# A nanobody against an ArpU family transcriptional regulator

The target is an ArpU family transcriptional regulator from Weissella ceti: MALLPELDKRKTIDNVRYLFEKELPRLENMARVSLGSPTISNMPSSRPDGNGNDQKFTDAIWAKNIITNIKAACEYMPEPYRTMLKLRYFDKLTWQAIEERMYISERVGQKRIEQAFMYFAESFYETDDLRVNK

The starting nanobody, numbered sequentially along its chain, is: QVQLQESGGGLVQAGGSLRLSCAASGSITKGSAMTWYRQAPGKQREWVATMVYYYEDEYASSVEGRFTLSRDNAKNTVYLQMNSLKPEDTAVYYCNLRTLSDRYWGQGTQVTVSS

Predicted complex (target, then binder):
């Protein structure tokens, strides 16, 4: 008897890839932050004055929170997967640079990034459950 | 498909306190933001305060130091503790929940502060 449900790896990986490749850049725009450093930049520069900009301000707060949740989920991942995601998506290194730094081939790197996505999904579920059960 | 229900409004004398509640019908995740807005008669809706998981709560300058957000995750409820109330705090207070997929509004609760 299994204590935990089996995951659909392909669908789970696809959900995590979509988050990092499609949603994270949009979140960065909403938060007006650069994620190339380990810190999230400041909150929007002005508080609302009550004339209709409230949603942009609250969206920026929300987006910064999601980015912080993503970073927090990465911190609970085992190495080398944590470092690989941080280098790629926060330090913005190319895949070639990551492969050279970590001494791995392109093929090994692609397999490792998919495993990193699986670990990420297990860490991120309290924010958004990207895991898909078989 | 989340429903929000505000409560705790009423009539209070200036200098008094009220605690507003916003109860959600479903789980509030770490990816959610809960925001209080208010609208006085004849005025535009005004942002009051926002709660998120990993950031300090944010407050409008007009309420900072007087209002405090808190939550009870077991009840899926966010609270707004309003102290040192002033007549200019009189408004209908609305809660708003931003999730990853959508935004939800409550129907509002009236707060009236008499001088």
């Amino acid at each position: 008897m299994a204590l935990l449900p089996e995951l659909d790896k392909r669908k789970t990986i696809d959900n995590v890839r979509y988050l990092f490749e499609k949603e994270l850049p949009r979140l960065e725009n909403m938060a007006r932050v650069s994620l190339g450093s380990p810190t999230i930049s400041n909150m929007p520069s002005s508080r609302p004055d009550g004339n209709g900009n409230d949603q942009k301000f609250t969206d920026a707060i929300w987006a910064k929170n999601i980015i912080t949740n993503i970073k927090a989920a990465c911190e609970y991942m085992p190495e080398p997967y944590r470092t690989m995601l941080k280098l790629r998506y926060f330090d913005k290194l190319t895949w070639q640079a990551i492969e050279e730094r970590m001494y791995i081939s392109e093929r090994v790197g692609q397999k490792r990034i998919e495993q990193a996505f699986m670990y990420f999904a297990e860490s991120f579920y309290e924010t958004d459950d990207l895991r898909v059960n078989k | 498909q989340v429903q929000l229900q505000e409560s705790g409004g009423g009539l209070v004398q200036a200098g008094g306190s009220l605690r507003l509640s916003c109860a959600a019908s479903g789980s509030i995740t770490k990816g959610s933001a809960m925001t209080w807005y208010r609208q006085a008669p004849g005025k535009q809706r005004e942002w009051v305060a926002t709660m998120v998981y990993y950031y300090e709560d944010e407050y409008a300058s007009s309420v900072e130091g007087r209002f405090t957000l808190s939550r009870d995750n077991a009840k899926n409820t966010v609270y707004l503790q309003m102290n040192s109330l002033k007549p200019e705090d009189t408004a209908v207070y609305y809660c708003n929940l931003r999730t990853l997929s959508d935004r939800y509004w409550g129907q509002g609760t009236q707060v009236t502060v008499s001088s």

All structures and outcomes described here are model predictions, and none comes from an experiment.

## CDR2 along the target helix

In the first mutant, the CDR2 change E58M is predicted to strengthen binding greatly. Both the old glutamate and the new methionine rest against the target's I61. Methionine plausibly suits this hydrophobic neighbor because it covers it without taking a charge out of water. This mutant becomes the incumbent.

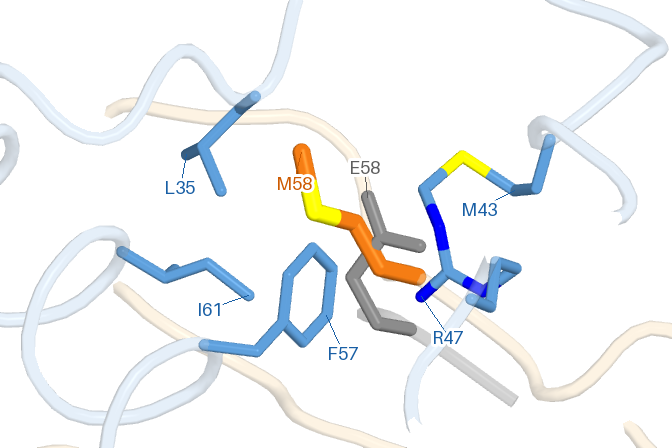
E58M is shown near target M43, F57 and I61, with the old side chain gray, the new one orange and target residues blue. These views use one predicted model apiece and draw its polar contacts as dashes; a bond that most other predictions lack is treated as absent in the text.

Y55M, also in CDR2, is predicted to weaken binding. Methionine preserves the tyrosine's contacts with target K64 and N65, but the hydrogen bond to T68 disappears and the nanobody shifts. Losing that bond is a likely cost, and Y55 stays.

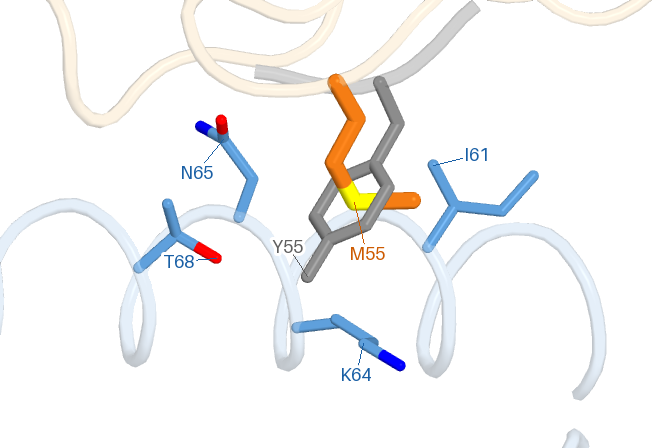
Y55M is shown with target I61, K64, N65 and T68.

## The CDR3 loop

S101R leaves predicted binding about the same. The serine has no steady partner, whereas arginine forms a salt bridge with D128 in a target loop. An exposed ion pair may only just repay the cost of displacing water. The incumbent is unchanged.

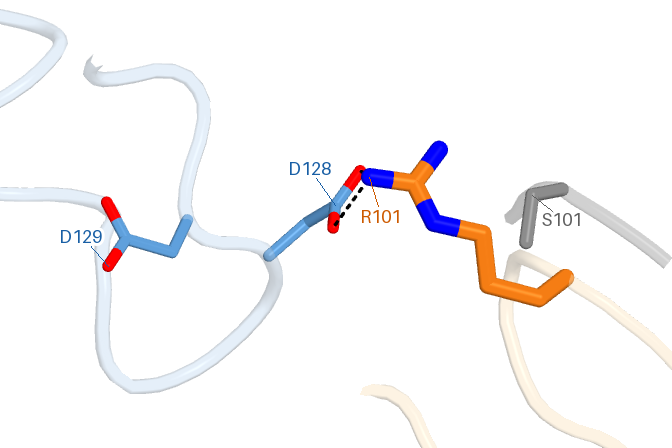
S101R is shown with target D128 and D129.

## CDR2 around target N65

Y54N is predicted to be tolerated, with no clear gain. The tyrosine lies against target T68 and N69, and its backbone hydrogen-bonds to N65. Asparagine keeps the backbone bond and the T68 contact while adding hydrogen bonds to N65 and N69. Elsewhere, binder E64 gains a salt bridge with target R47, and binder Y53 loses its backbone bond to N65. These effects may cancel, and the change is set aside.

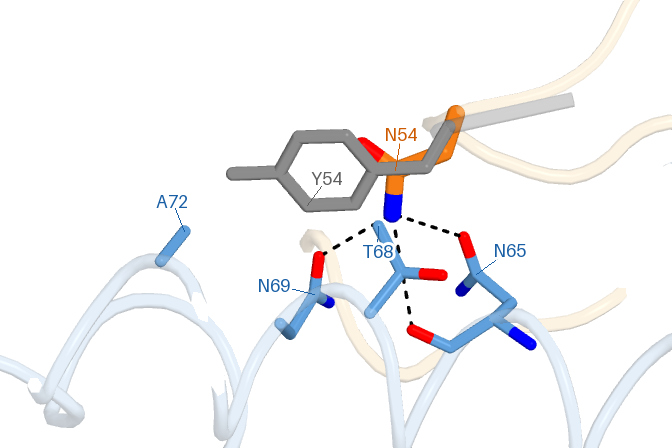
Y54N is shown with target N65, T68, N69 and A72.

Next door, Y53K is computed to be strongly unfavorable. Y53 hydrogen-bonds to target N65 through its backbone, but with lysine the model cannot place the nanobody reliably. The ring may help shape CDR2, although no contacts are available to test that idea. Y53 is retained.

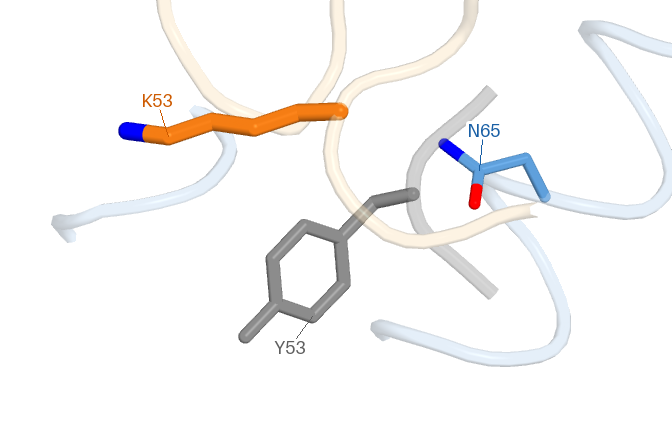
Y53K is shown with target N65.

## CDR1 and CDR3 around target W62

With A33E in CDR1, the modelled interface deteriorates sharply. Alanine sits against the target's W62. Glutamate still reaches that ring but brings its negative charge close to target D59. The nanobody shifts, making some new contacts while binder W47 loses its hold on target F57 and its backbone bond to D54. Repulsion and extra bulk are the probable causes, and alanine stays.

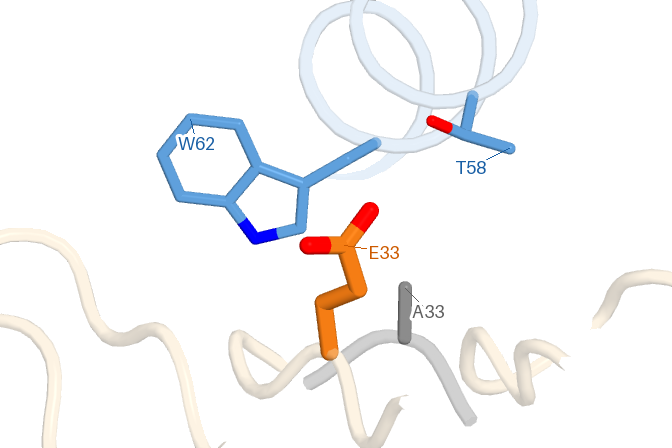
A33E is shown with target T58 and W62.

The combination Y59Q+L100G+R103K is predicted to be damaging. CDR2 position 59 has no steady contact before or after. In CDR3, L100 nestles among target W62, I66, T127 and D128, whereas glycine only grazes W62. K103 keeps the arginine's salt bridge to target D59 but drops its contact with Q55. Removing the leucine looks costly, though this mutant cannot separate the changes. None is adopted.

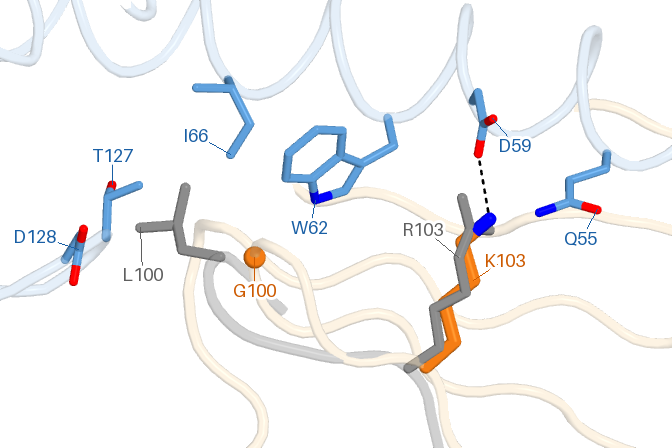
L100G and R103K are shown with target Q55, D59, W62, I66, T127 and D128.

G31N in CDR1 is predicted to weaken binding severely. Asparagine retains the glycine's backbone hydrogen bond to target W62 and adds a bond to the backbone of T127. However, binder T29 loses its own bond to T127, L100 leaves target I66, and W47 loses its bond to target D54. The added side chain appears to unsettle the surrounding fit, and G31 remains.

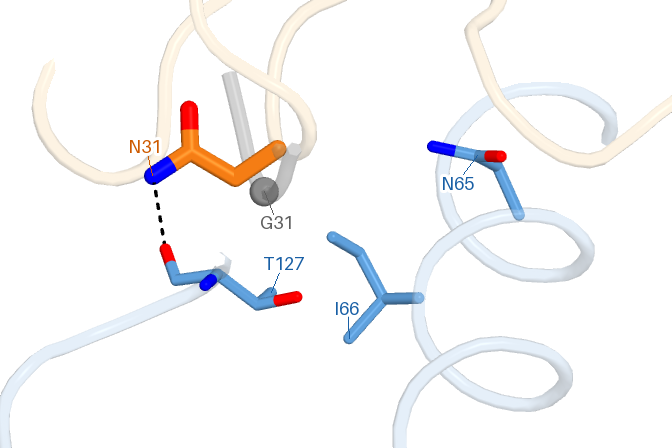
G31N is shown with target N65, I66 and T127.

R103K alone is predicted to be tolerated, without benefit. Lysine again keeps the salt bridge to target D59 and gives up Q55, so positive charge seems to be what matters. This points to L100G or Y59Q as the source of the earlier combination's loss, with the contacts implicating L100G. The incumbent keeps R103.

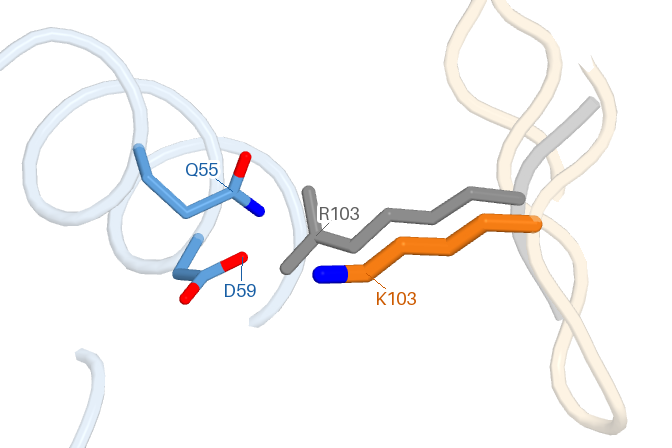
R103K is shown with target Q55 and D59.

Predicted binding is far weaker with G31A. Alanine keeps the backbone bond to target W62 and gains contact with T127, including a bond between backbones. Yet binder K30 loses its backbone bonds to target N65 and N69, and W47 again loses its bond to D54. Since both alanine and asparagine disrupt the fit, the site probably needs glycine's small size or backbone freedom. Glycine is kept.

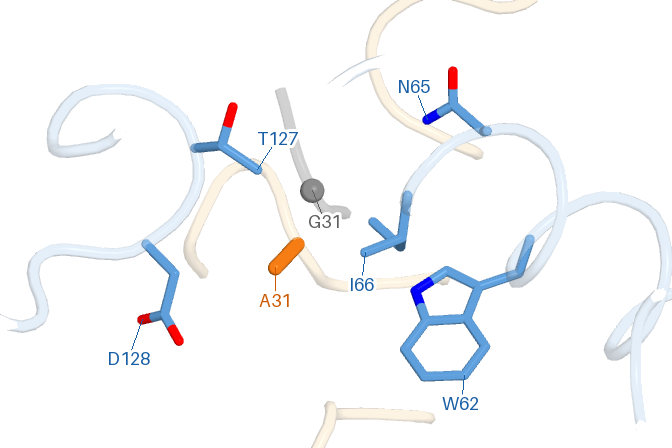
G31A is shown with target W62, N65, I66, T127 and D128.

## Across the CDR loops

S32A+Y54N+S101R is predicted to be advantageous. In CDR1, alanine brushes target W62 and N65 as lightly as serine does. N54 again adds hydrogen bonds to N65 and N69, while Y53 loses its bond to N65. R101 pairs with target D128 and now also bonds to the backbone of D129. Binder R98 gains a backbone bond to W62, and L100 reaches target F124.

Y54N and S101R are each neutral alone, and S32A is untested alone, so the gain could come from S32A or from cooperation among the changes. All three pass into the new incumbent.

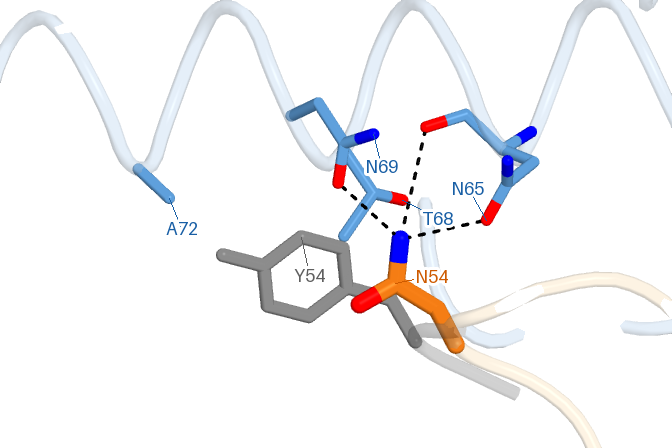
Y54N is shown with target N65, T68, N69 and A72.

On this background, Y55M is once more computed to be unfavorable. Methionine touches target N42 as well as K64 and N65, but the hydrogen bond to T68 is again missing. Binder N54 also loses a bond to N65, and the new R98 and L100 contacts vanish. The repeated result supports a role for the tyrosine hydroxyl, and Y55 stays.

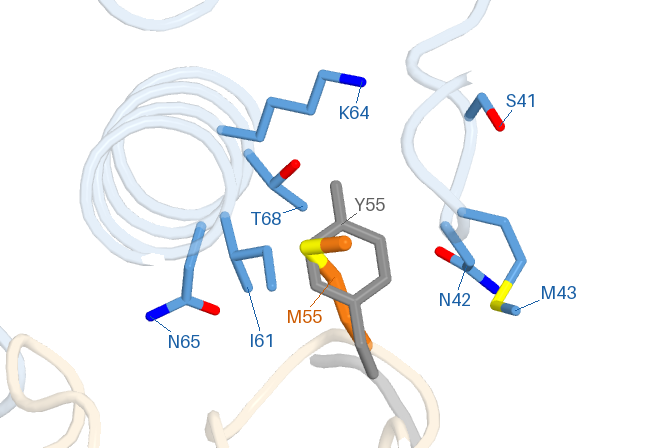
Y55M is shown with target N42, K64, N65 and T68.

## The margins of the interface

With D102G in CDR3, the modelled interface improves. Neither residue has a steady target contact, and the only addition is a hydrogen bond from framework Q44 to the backbone of target G52. The local contacts do not explain the gain. Glycine might relax the loop, or removing a negative charge might help near an acidic surface. This mutant becomes the incumbent.

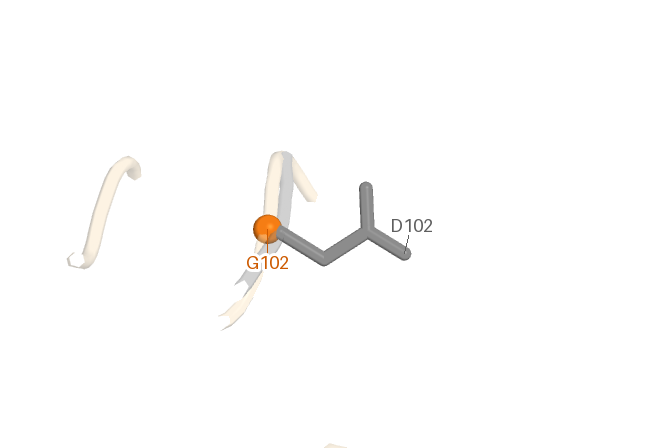
D102G is shown with no target residue close enough to draw.

Y59N in CDR2 is computed to be neutral. In the incumbent, Y59 hydrogen-bonds to target R47 through its backbone, and asparagine does the same, so the side chain appears to matter little. The change is not adopted.

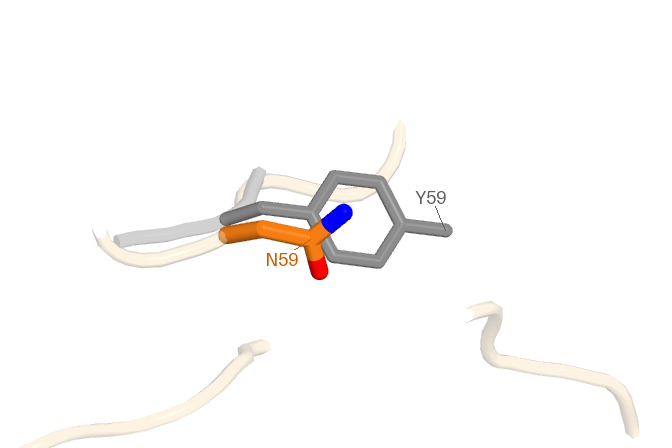
Y59N is shown with no target residue near enough to include.

## CDR2 at target N65 and N69

N54R makes little difference to predicted binding. Arginine gives up the asparagine's side-chain bonds to target N65 but keeps the backbone bond and a bond to N69, lying along N65, T68 and N69. Broader contact may offset the lost bonds. N54 stays.

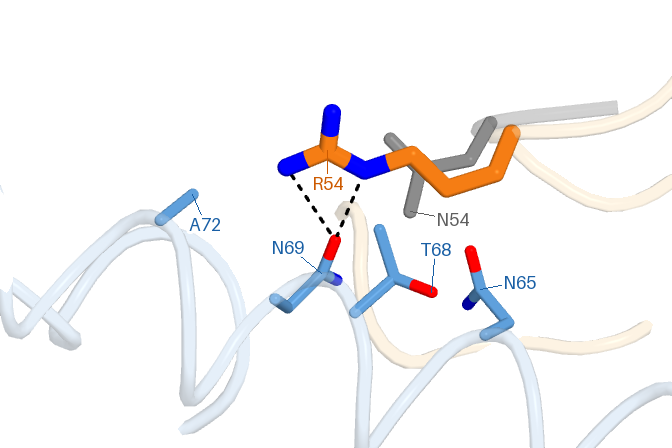
N54R is shown with target N65, T68, N69 and A72.

## What the target asks of a binder

The best design carries S32A+Y54N+E58M+S101R+D102G. Its interface is modelled with confidence, and its predicted binding is far stronger than that of the starting nanobody.

Its sequence is: QVQLQESGGGLVQAGGSLRLSCAASGSITKGAAMTWYRQAPGKQREWVATMVYNYEDMYASSVEGRFTLSRDNAKNTVYLQMNSLKPEDTAVYYCNLRTLRGRYWGQGTQVTVSS

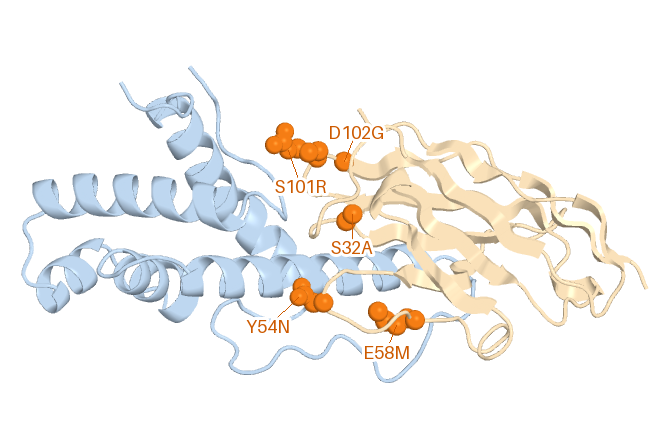
The final complex is shown with the target pale blue, the binder pale orange and the side chains that differ from the start as orange spheres.

The predictions favor hydrophobic cover for the target helix bearing F57, I61 and W62. Binder M58 against I61 gives the clearest single gain. A33 and L100 lie against W62, and framework W47, never varied, covers F57.

Polar contacts surround this core. The models favor tyrosine at binder position 55 for target T68, and a positive side chain at 103 fits D59. The unvaried K30 and R98 pair with target E126 and D59. Position 54 accepts tyrosine, asparagine or arginine, each keeping the backbone bond to N65. Glycine is favored over aspartate at 102, while A32, N54 and R101 are supported only as a group.

The predictions argue against adding a side chain at binder position 31, putting an acid at 33, replacing Y53 with lysine or Y55 with methionine, and probably against removing the side chain of L100. In these models, a new hydrogen bond or salt bridge is no guarantee of a gain, especially when it disturbs the contacts around it.